# Side-chain replacements at the interface between a minibinder and a cupin

An exposed phenylalanine on a β-strand marks the site examined here, on a cupin type-2 domain-containing protein from Burkholderiales. Leucines lie nearby, and polar and charged residues surround them. The binder is a 65-residue helical minibinder. All structures and effects described are predictions of a computational model, and binding has not been measured.

Target sequence: MTGLNERGFGAWNRIERETLTERIERQVVSGDALTMARLYLKKGAFVGTHSHPNEQLTYILEGRLLFRYGEHLEHEVEVGPGEILHLPANVPHNALCLEDAVDLDVFTPVRTDWLAPGGNRYFAGASAATSPTPVPSASR

Starting binder sequence: SEEFKRRFLKNFRRFMEEFGGYFRRNPERLREIIRDDDVFQEFFEEFGDDEEAMREFQRIYNEFM

Predicted complex (target, then binder):
Amino acid sequence: MTGLNERGFGAWNRIERETLTERIERQVVSGDALTMARLYLKKGAFVGTHSHPNEQLTYILEGRLLFRYGEHLEHEVEVGPGEILHLPANVPHNALCLEDAVDLDVFTPVRTDWLAPGGNRYFAGASAATSPTPVPSASR
Amino acid sequence: SEEFKRRFLKNFRRFMEEFGGYFRRNPERLREIIRDDDVFQEFFEEFGDDEEAMREFQRIYNEFM
């Protein structure tokens, strides 16, 4: 289910909140070319360094996140309510939740990697720098 | 459990690897996270008397701070 009715209408309160970790929940809506995700993060939640071919705009509704980004993670910014960060395609980045937060992200193209096995491992703090390491747990 | 202990310490190491520099500049933020986070509190409740586990926790902390 895309979370939208046949006319393209929906509401976040009708979209399932998926538990990714003890500290992070996510709701996802995708169209043909865009993904919109609403993330709920507790203080101390973090997302490990990764990159993706999707261009990303991040808008913070509540709380505060620290982002590090750039080819060598050389840029660092705290993003609070009403503030926006643009992450170009393939730019490495990570994030740390400094204050309980609601984060709205928009991606193009669609985040199809979130549908693949192992595609969410960096929410558990793993770097996306690949290791050809263990198969994903069947329970995750 | 032993699986929780291992997973926690591995995740804590990755956490400090990614953000240790920030925490050195902002140590109060790390203290707030450790104080307030349910998973940290669960670890300390279960393993606070486990000398090996606490030594490893401290070793990781000291490595990055």

Each variant is made from, and compared with, the best design so far, called the incumbent. All replacements are in the binder.

## Helix 1 and the start of helix 3

D38M is predicted to be neutral. Position 38, in binder helix 3, makes no persistent contact with the target as either aspartate or methionine. The binder shifts in the model and its R29 gains a salt bridge to target E78, but with no net advantage, so the starting design remains the incumbent.

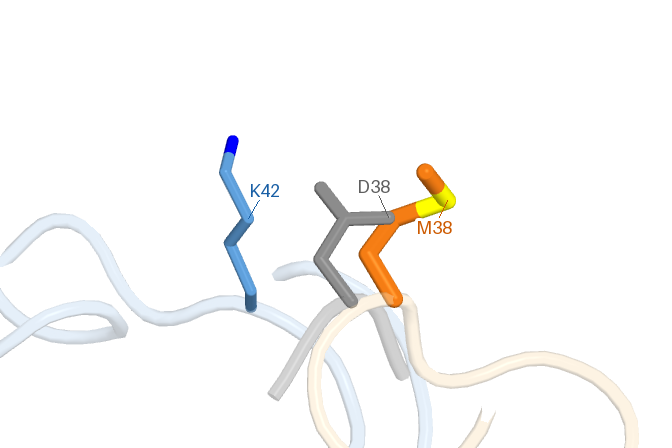
D38M is shown near target K42, with the old side chain in gray, the new one in orange and the target in blue. Here and below, any dashes link polar atoms that lie close in one sampled model; the description keeps to bonds found in a majority of the models.

F23S is predicted to be strongly deleterious. In the incumbent, F23 of helix 1 rests against target L96, whereas the serine variant cannot be placed reliably on the target. A small hydroxyl side chain probably leaves this nonpolar surface uncovered, and the phenylalanine is kept.

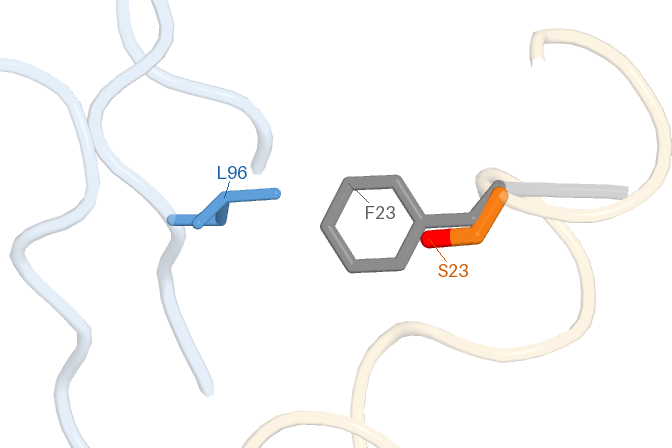
F23S is superimposed on the incumbent's pose beside target L96.

For D38H, the predicted effect is deleterious. Binder D38 has no stable target partner to lose, yet the histidine variant has no well-defined binding mode and is discarded. The contacts do not explain why methionine is tolerated here and histidine is not.

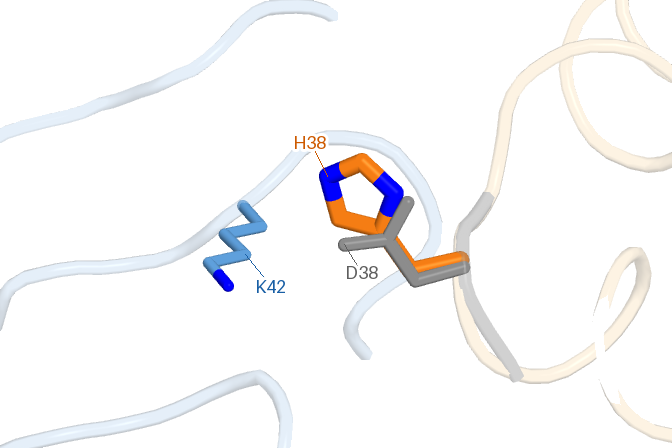
D38H is overlaid on the incumbent's pose near target K42.

The variant F19T+R25H is predicted to be strongly deleterious. Both positions lie in binder helix 1, where F19 nestles among target F46, R68, N94, A95 and L96, and R25 forms a salt bridge with target E76. The variant's position on the target is uncertain. Threonine is probably too small to stand in for the ring, and histidine is shorter than arginine and mostly uncharged, but the two effects cannot be separated.

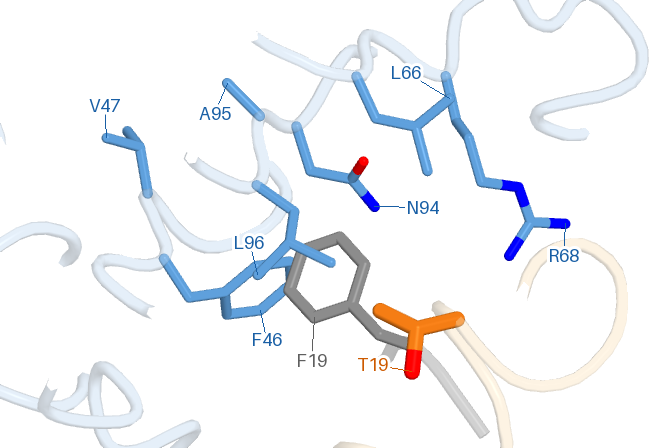
F19T is shown with target F46, V47, L66, R68, N94, A95 and L96.

F19D+V39N is also predicted to be strongly deleterious, and it yields no dependable arrangement of the complex. Aspartate would bring a charge into the largely nonpolar seat of binder F19. In helix 3, asparagine replaces a valine that lies against target E22 and R23. Burying a carboxylate is a plausible penalty, although either replacement may contribute.

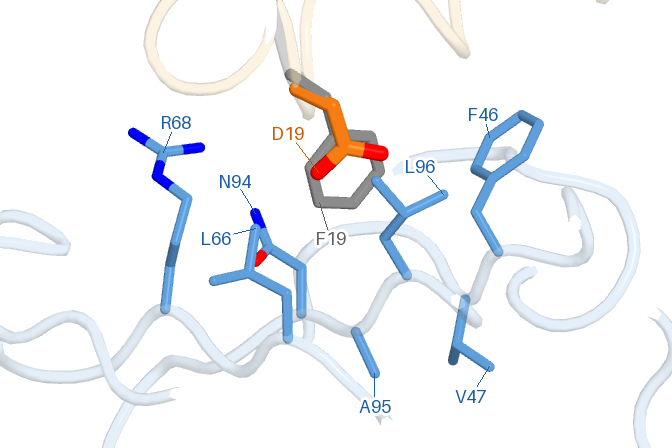
F19D is laid onto the incumbent's pose among target residues including F46, R68 and L96.

Y22L is predicted to be strongly deleterious. Y22 of binder helix 1 has a dual role, touching target L66 and L98 while hydrogen bonding to target E78. With leucine, the model no longer settles on a binding mode. Leucine lacks both the reach and the hydroxyl of tyrosine, which suggests that hydrophobicity alone is insufficient at this border between nonpolar and charged surface.

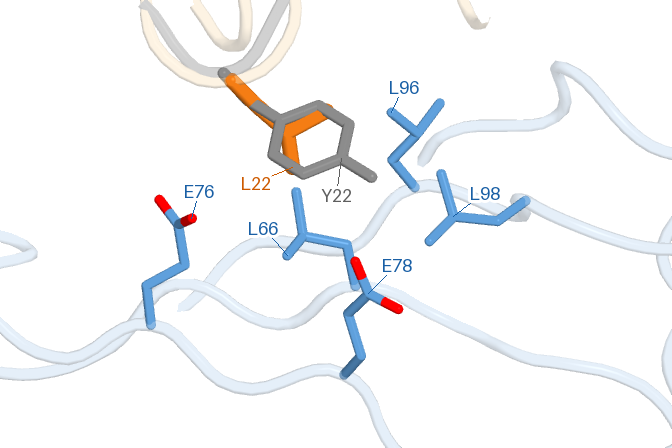
Y22L is superimposed on the incumbent's pose with target L66, E76, E78, L96 and L98.

The prediction for E18A+R25K is strongly deleterious. E18 of binder helix 1 hydrogen bonds to target T49 and N94 and has a backbone hydrogen bond with target R68. Alanine cannot make the side-chain bonds, while lysine keeps the charge of binder R25 but may meet target E76 less well. The variant has no reliable placement, and neither replacement can be singled out.

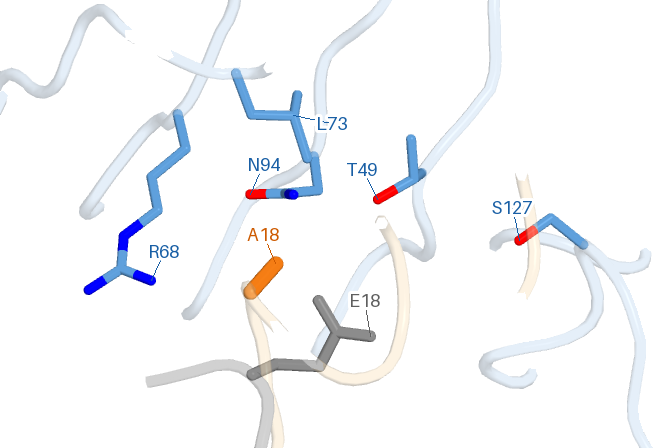
E18A is shown with target T49, R68, L73, N94 and S127.

E18Y+D38Q is likewise predicted to be strongly deleterious. Its contacts cannot be assigned with confidence, but a bulky tyrosine probably fits poorly where the binder's glutamate meets target T49 and N94. The glutamine may share the blame, since histidine at position 38 is unfavorable even with no contact to lose. The starting design is still the incumbent.

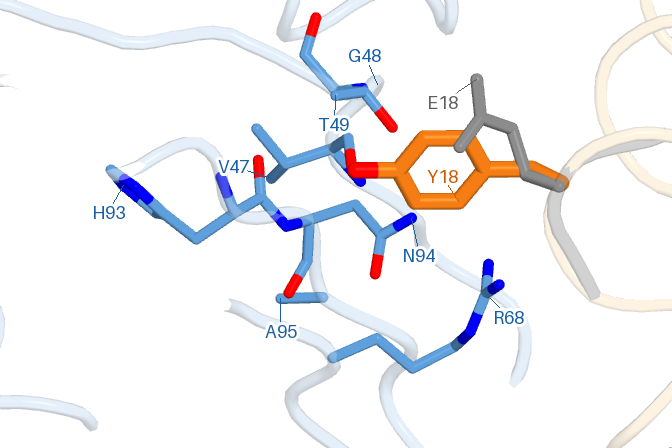
E18Y is overlaid on the incumbent's pose near target residues including G48, T49, R68 and N94.

Together, F19M+D36Y are predicted to be strongly deleterious. D36 of binder helix 2 lies against target K43 and forms a salt bridge with it, a pairing that tyrosine cannot reproduce. Methionine keeps position 19 nonpolar but trades a flat, rigid ring for a flexible chain. Either loss could explain why the variant docks with little certainty, and neither replacement is retained.

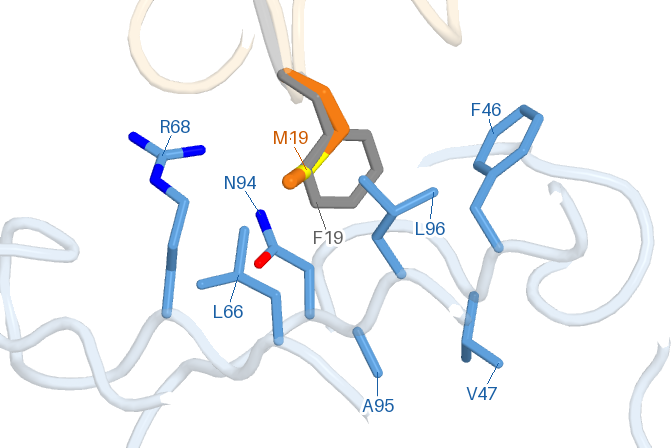
F19M is laid onto the incumbent's pose among target residues including F46, N94 and L96.

## Helix 2 and the adjoining loop

R29M is predicted to be strongly beneficial. R29 of binder helix 2 contacts target L98 and forms a salt bridge with target E99, but it also sits near the positive charge of target R64. Methionine keeps the L98 contact while giving up both electrostatic interactions, and binder E32 gains a salt bridge to target K43. Relief of the repulsion and the new ion pair probably outweigh the lost one. This variant becomes the incumbent.

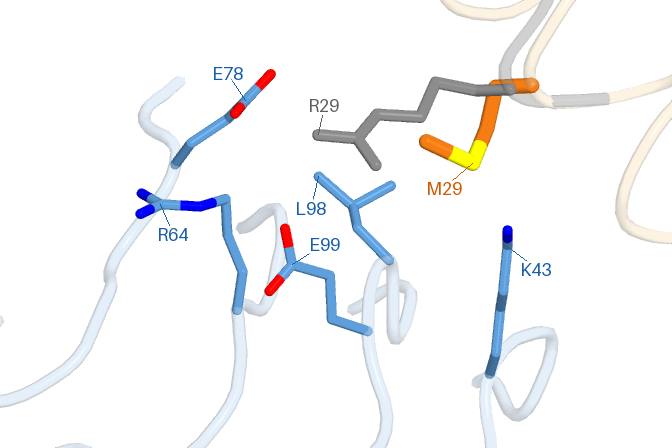
R29M is shown with target K43, R64, E78, L98 and E99.

D37N+V39D is predicted to be beneficial. The salt bridge to target R23 passes from D37 in the binder's loop to the new D39 in helix 3, while N37 hydrogen bonds to the backbone of target K43. Binder I33 and D36 also gain packing against target L96 and K43, respectively. The pair appears to preserve an ion pair while adding a hydrogen bond, enough to offset placing D39 near the like charge of target E22. Both replacements are carried forward, their separate contributions unknown.

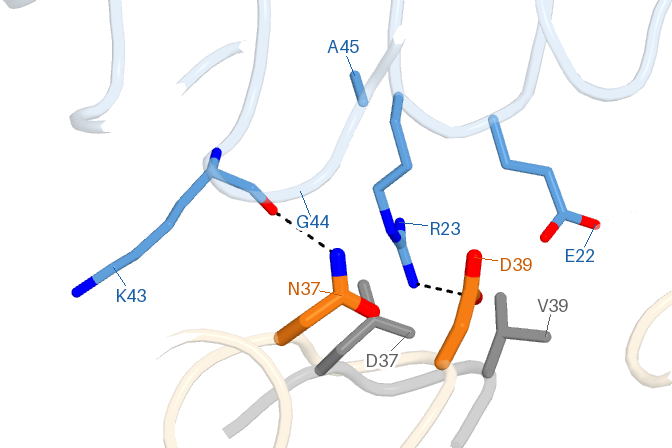
D37N+V39D is shown with target E22, R23, K43, G44 and A45.

## The face against the target strands and its rim

E18P is predicted to be strongly deleterious. In the incumbent, binder E18 lies against target G48 and hydrogen bonds to target N94 and to both the side chain and backbone of target T49. Proline retains only the backbone hydrogen bond with target R68, and binder D36 loses its packing against target K43. Proline may also strain helix 1, but the missing polar bonds are an explanation consistent with the alanine and tyrosine variants as well.

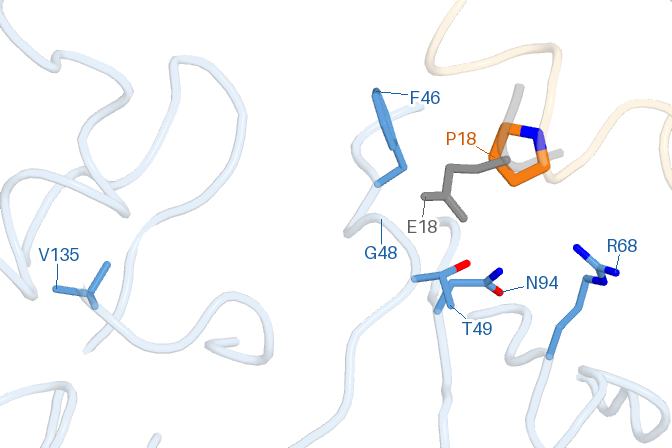
E18P is shown with target F46, G48, T49, R68, N94 and V135.

The replacement I33L is predicted to be strongly deleterious. I33 of binder helix 2 fits against target K43, G44 and L96, whereas leucine reaches only K43. Packing is also lost between binder F19 and target R68 and between binder D36 and target K43, although binder R35 is no longer close to that lysine's like charge. Because the two side chains are isomers, the result points to shape, with β-branched isoleucine probably seating the helix better. Isoleucine stays.

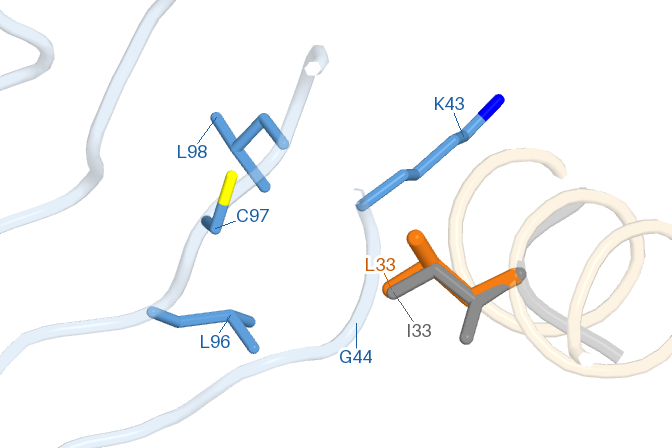
I33L is shown with target K43, G44, L96, C97 and L98.

For F15L, the predicted effect is beneficial. F15 of binder helix 1 touches target F46 and L96, and leucine keeps only the F46 contact, so the contacts alone do not account for the gain. One possibility is that a smaller side chain lets its neighbors settle more comfortably. F15L joins the incumbent.

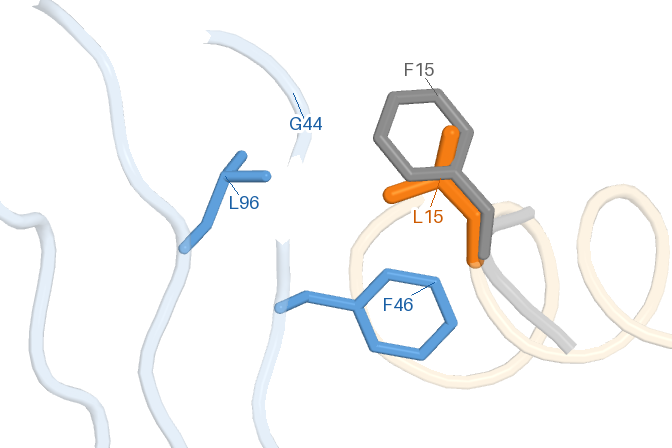
F15L is shown with target G44, F46 and L96.

Y22V+D39Q is predicted to be deleterious. Valine at binder position 22 keeps contact with target L66 and adds R68, but gives up L98 and the hydrogen bond to E78. Binder Q39 hydrogen bonds to target E22 and lies against target R23, whose salt bridge moves to binder D38. Binder F19 also loses contact with target L66. A cost from removing the tyrosine would agree with Y22L, although this variant does not isolate it. Neither replacement is kept.

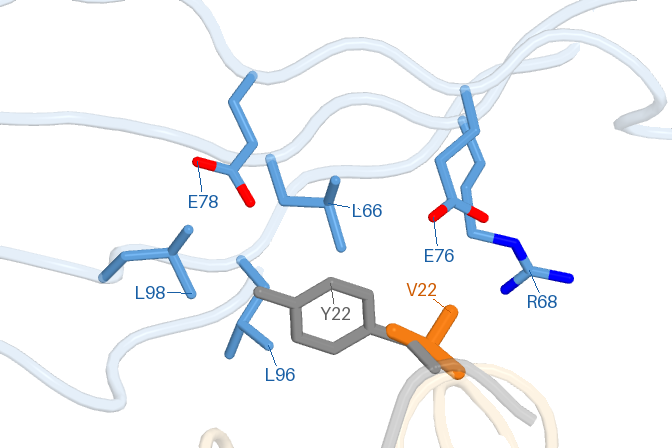
Y22V is shown with target L66, R68, E76, E78, L96 and L98.

The variant E32K+I33F is predicted to be strongly deleterious. Charge reversal at binder position 32 removes the salt bridge to target K43 and leaves the new lysine without a lasting partner. Binder F33 touches target G44 and L96 but no longer K43, and binder Y22 and M29 both lose contact with target L98, suggesting that the larger ring displaces the helices. Binder N37 gains a hydrogen bond to target R23, and binder R35 escapes the like charge of K43, but these changes apparently do not compensate. The incumbent is unchanged.

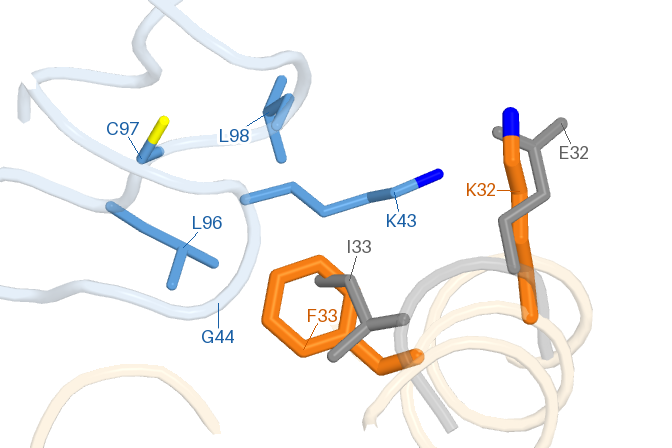
E32K+I33F is shown with target K43, G44, L96, C97 and L98.

## The whole interface

The best design carries F15L+R29M+D37N+V39D. Relative to the starting design, this combination is predicted to be strongly beneficial, and its interface is modelled with confidence.

Final binder sequence: SEEFKRRFLKNFRRLMEEFGGYFRRNPEMLREIIRDNDDFQEFFEEFGDDEEAMREFQRIYNEFM

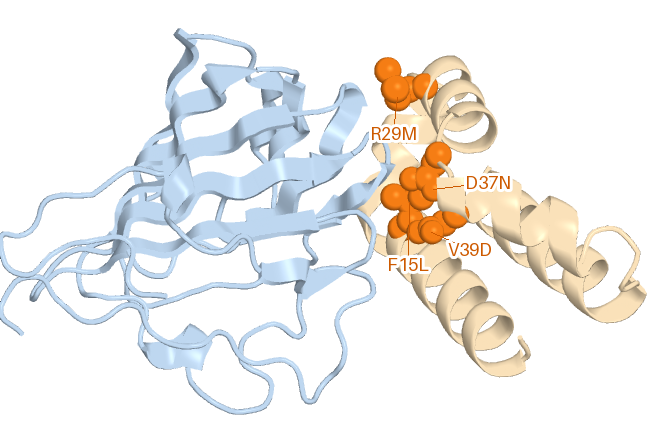
The final complex is shown with the target in pale blue, the binder in pale orange and the side chains that differ from the start as orange spheres.

The predictions favor a binder that covers the target's nonpolar patch of F46, L66, L96 and L98 with closely fitting side chains. On the binder, this means aromatic F19 and F23, β-branched I33, leucine at position 15 and an uncharged methionine at position 29. Binder Y22 suits the edge of the patch, where it also reaches target E78, and binder E18 supplies a carboxylate for target T49 and N94.

Around the rim, the favored design pairs binder R25 with target E76, binder E32 and D36 with target K43, and binder D39 with target R23, while binder N37 bonds to the K43 backbone. These preferences are less certain because they are tested only in paired replacements. The predictions argue against shrinking the binder's aromatics at positions 19, 22 and 23, removing its carboxylate at 18, altering the shape of its residue 33, or placing a positive charge beside target R64.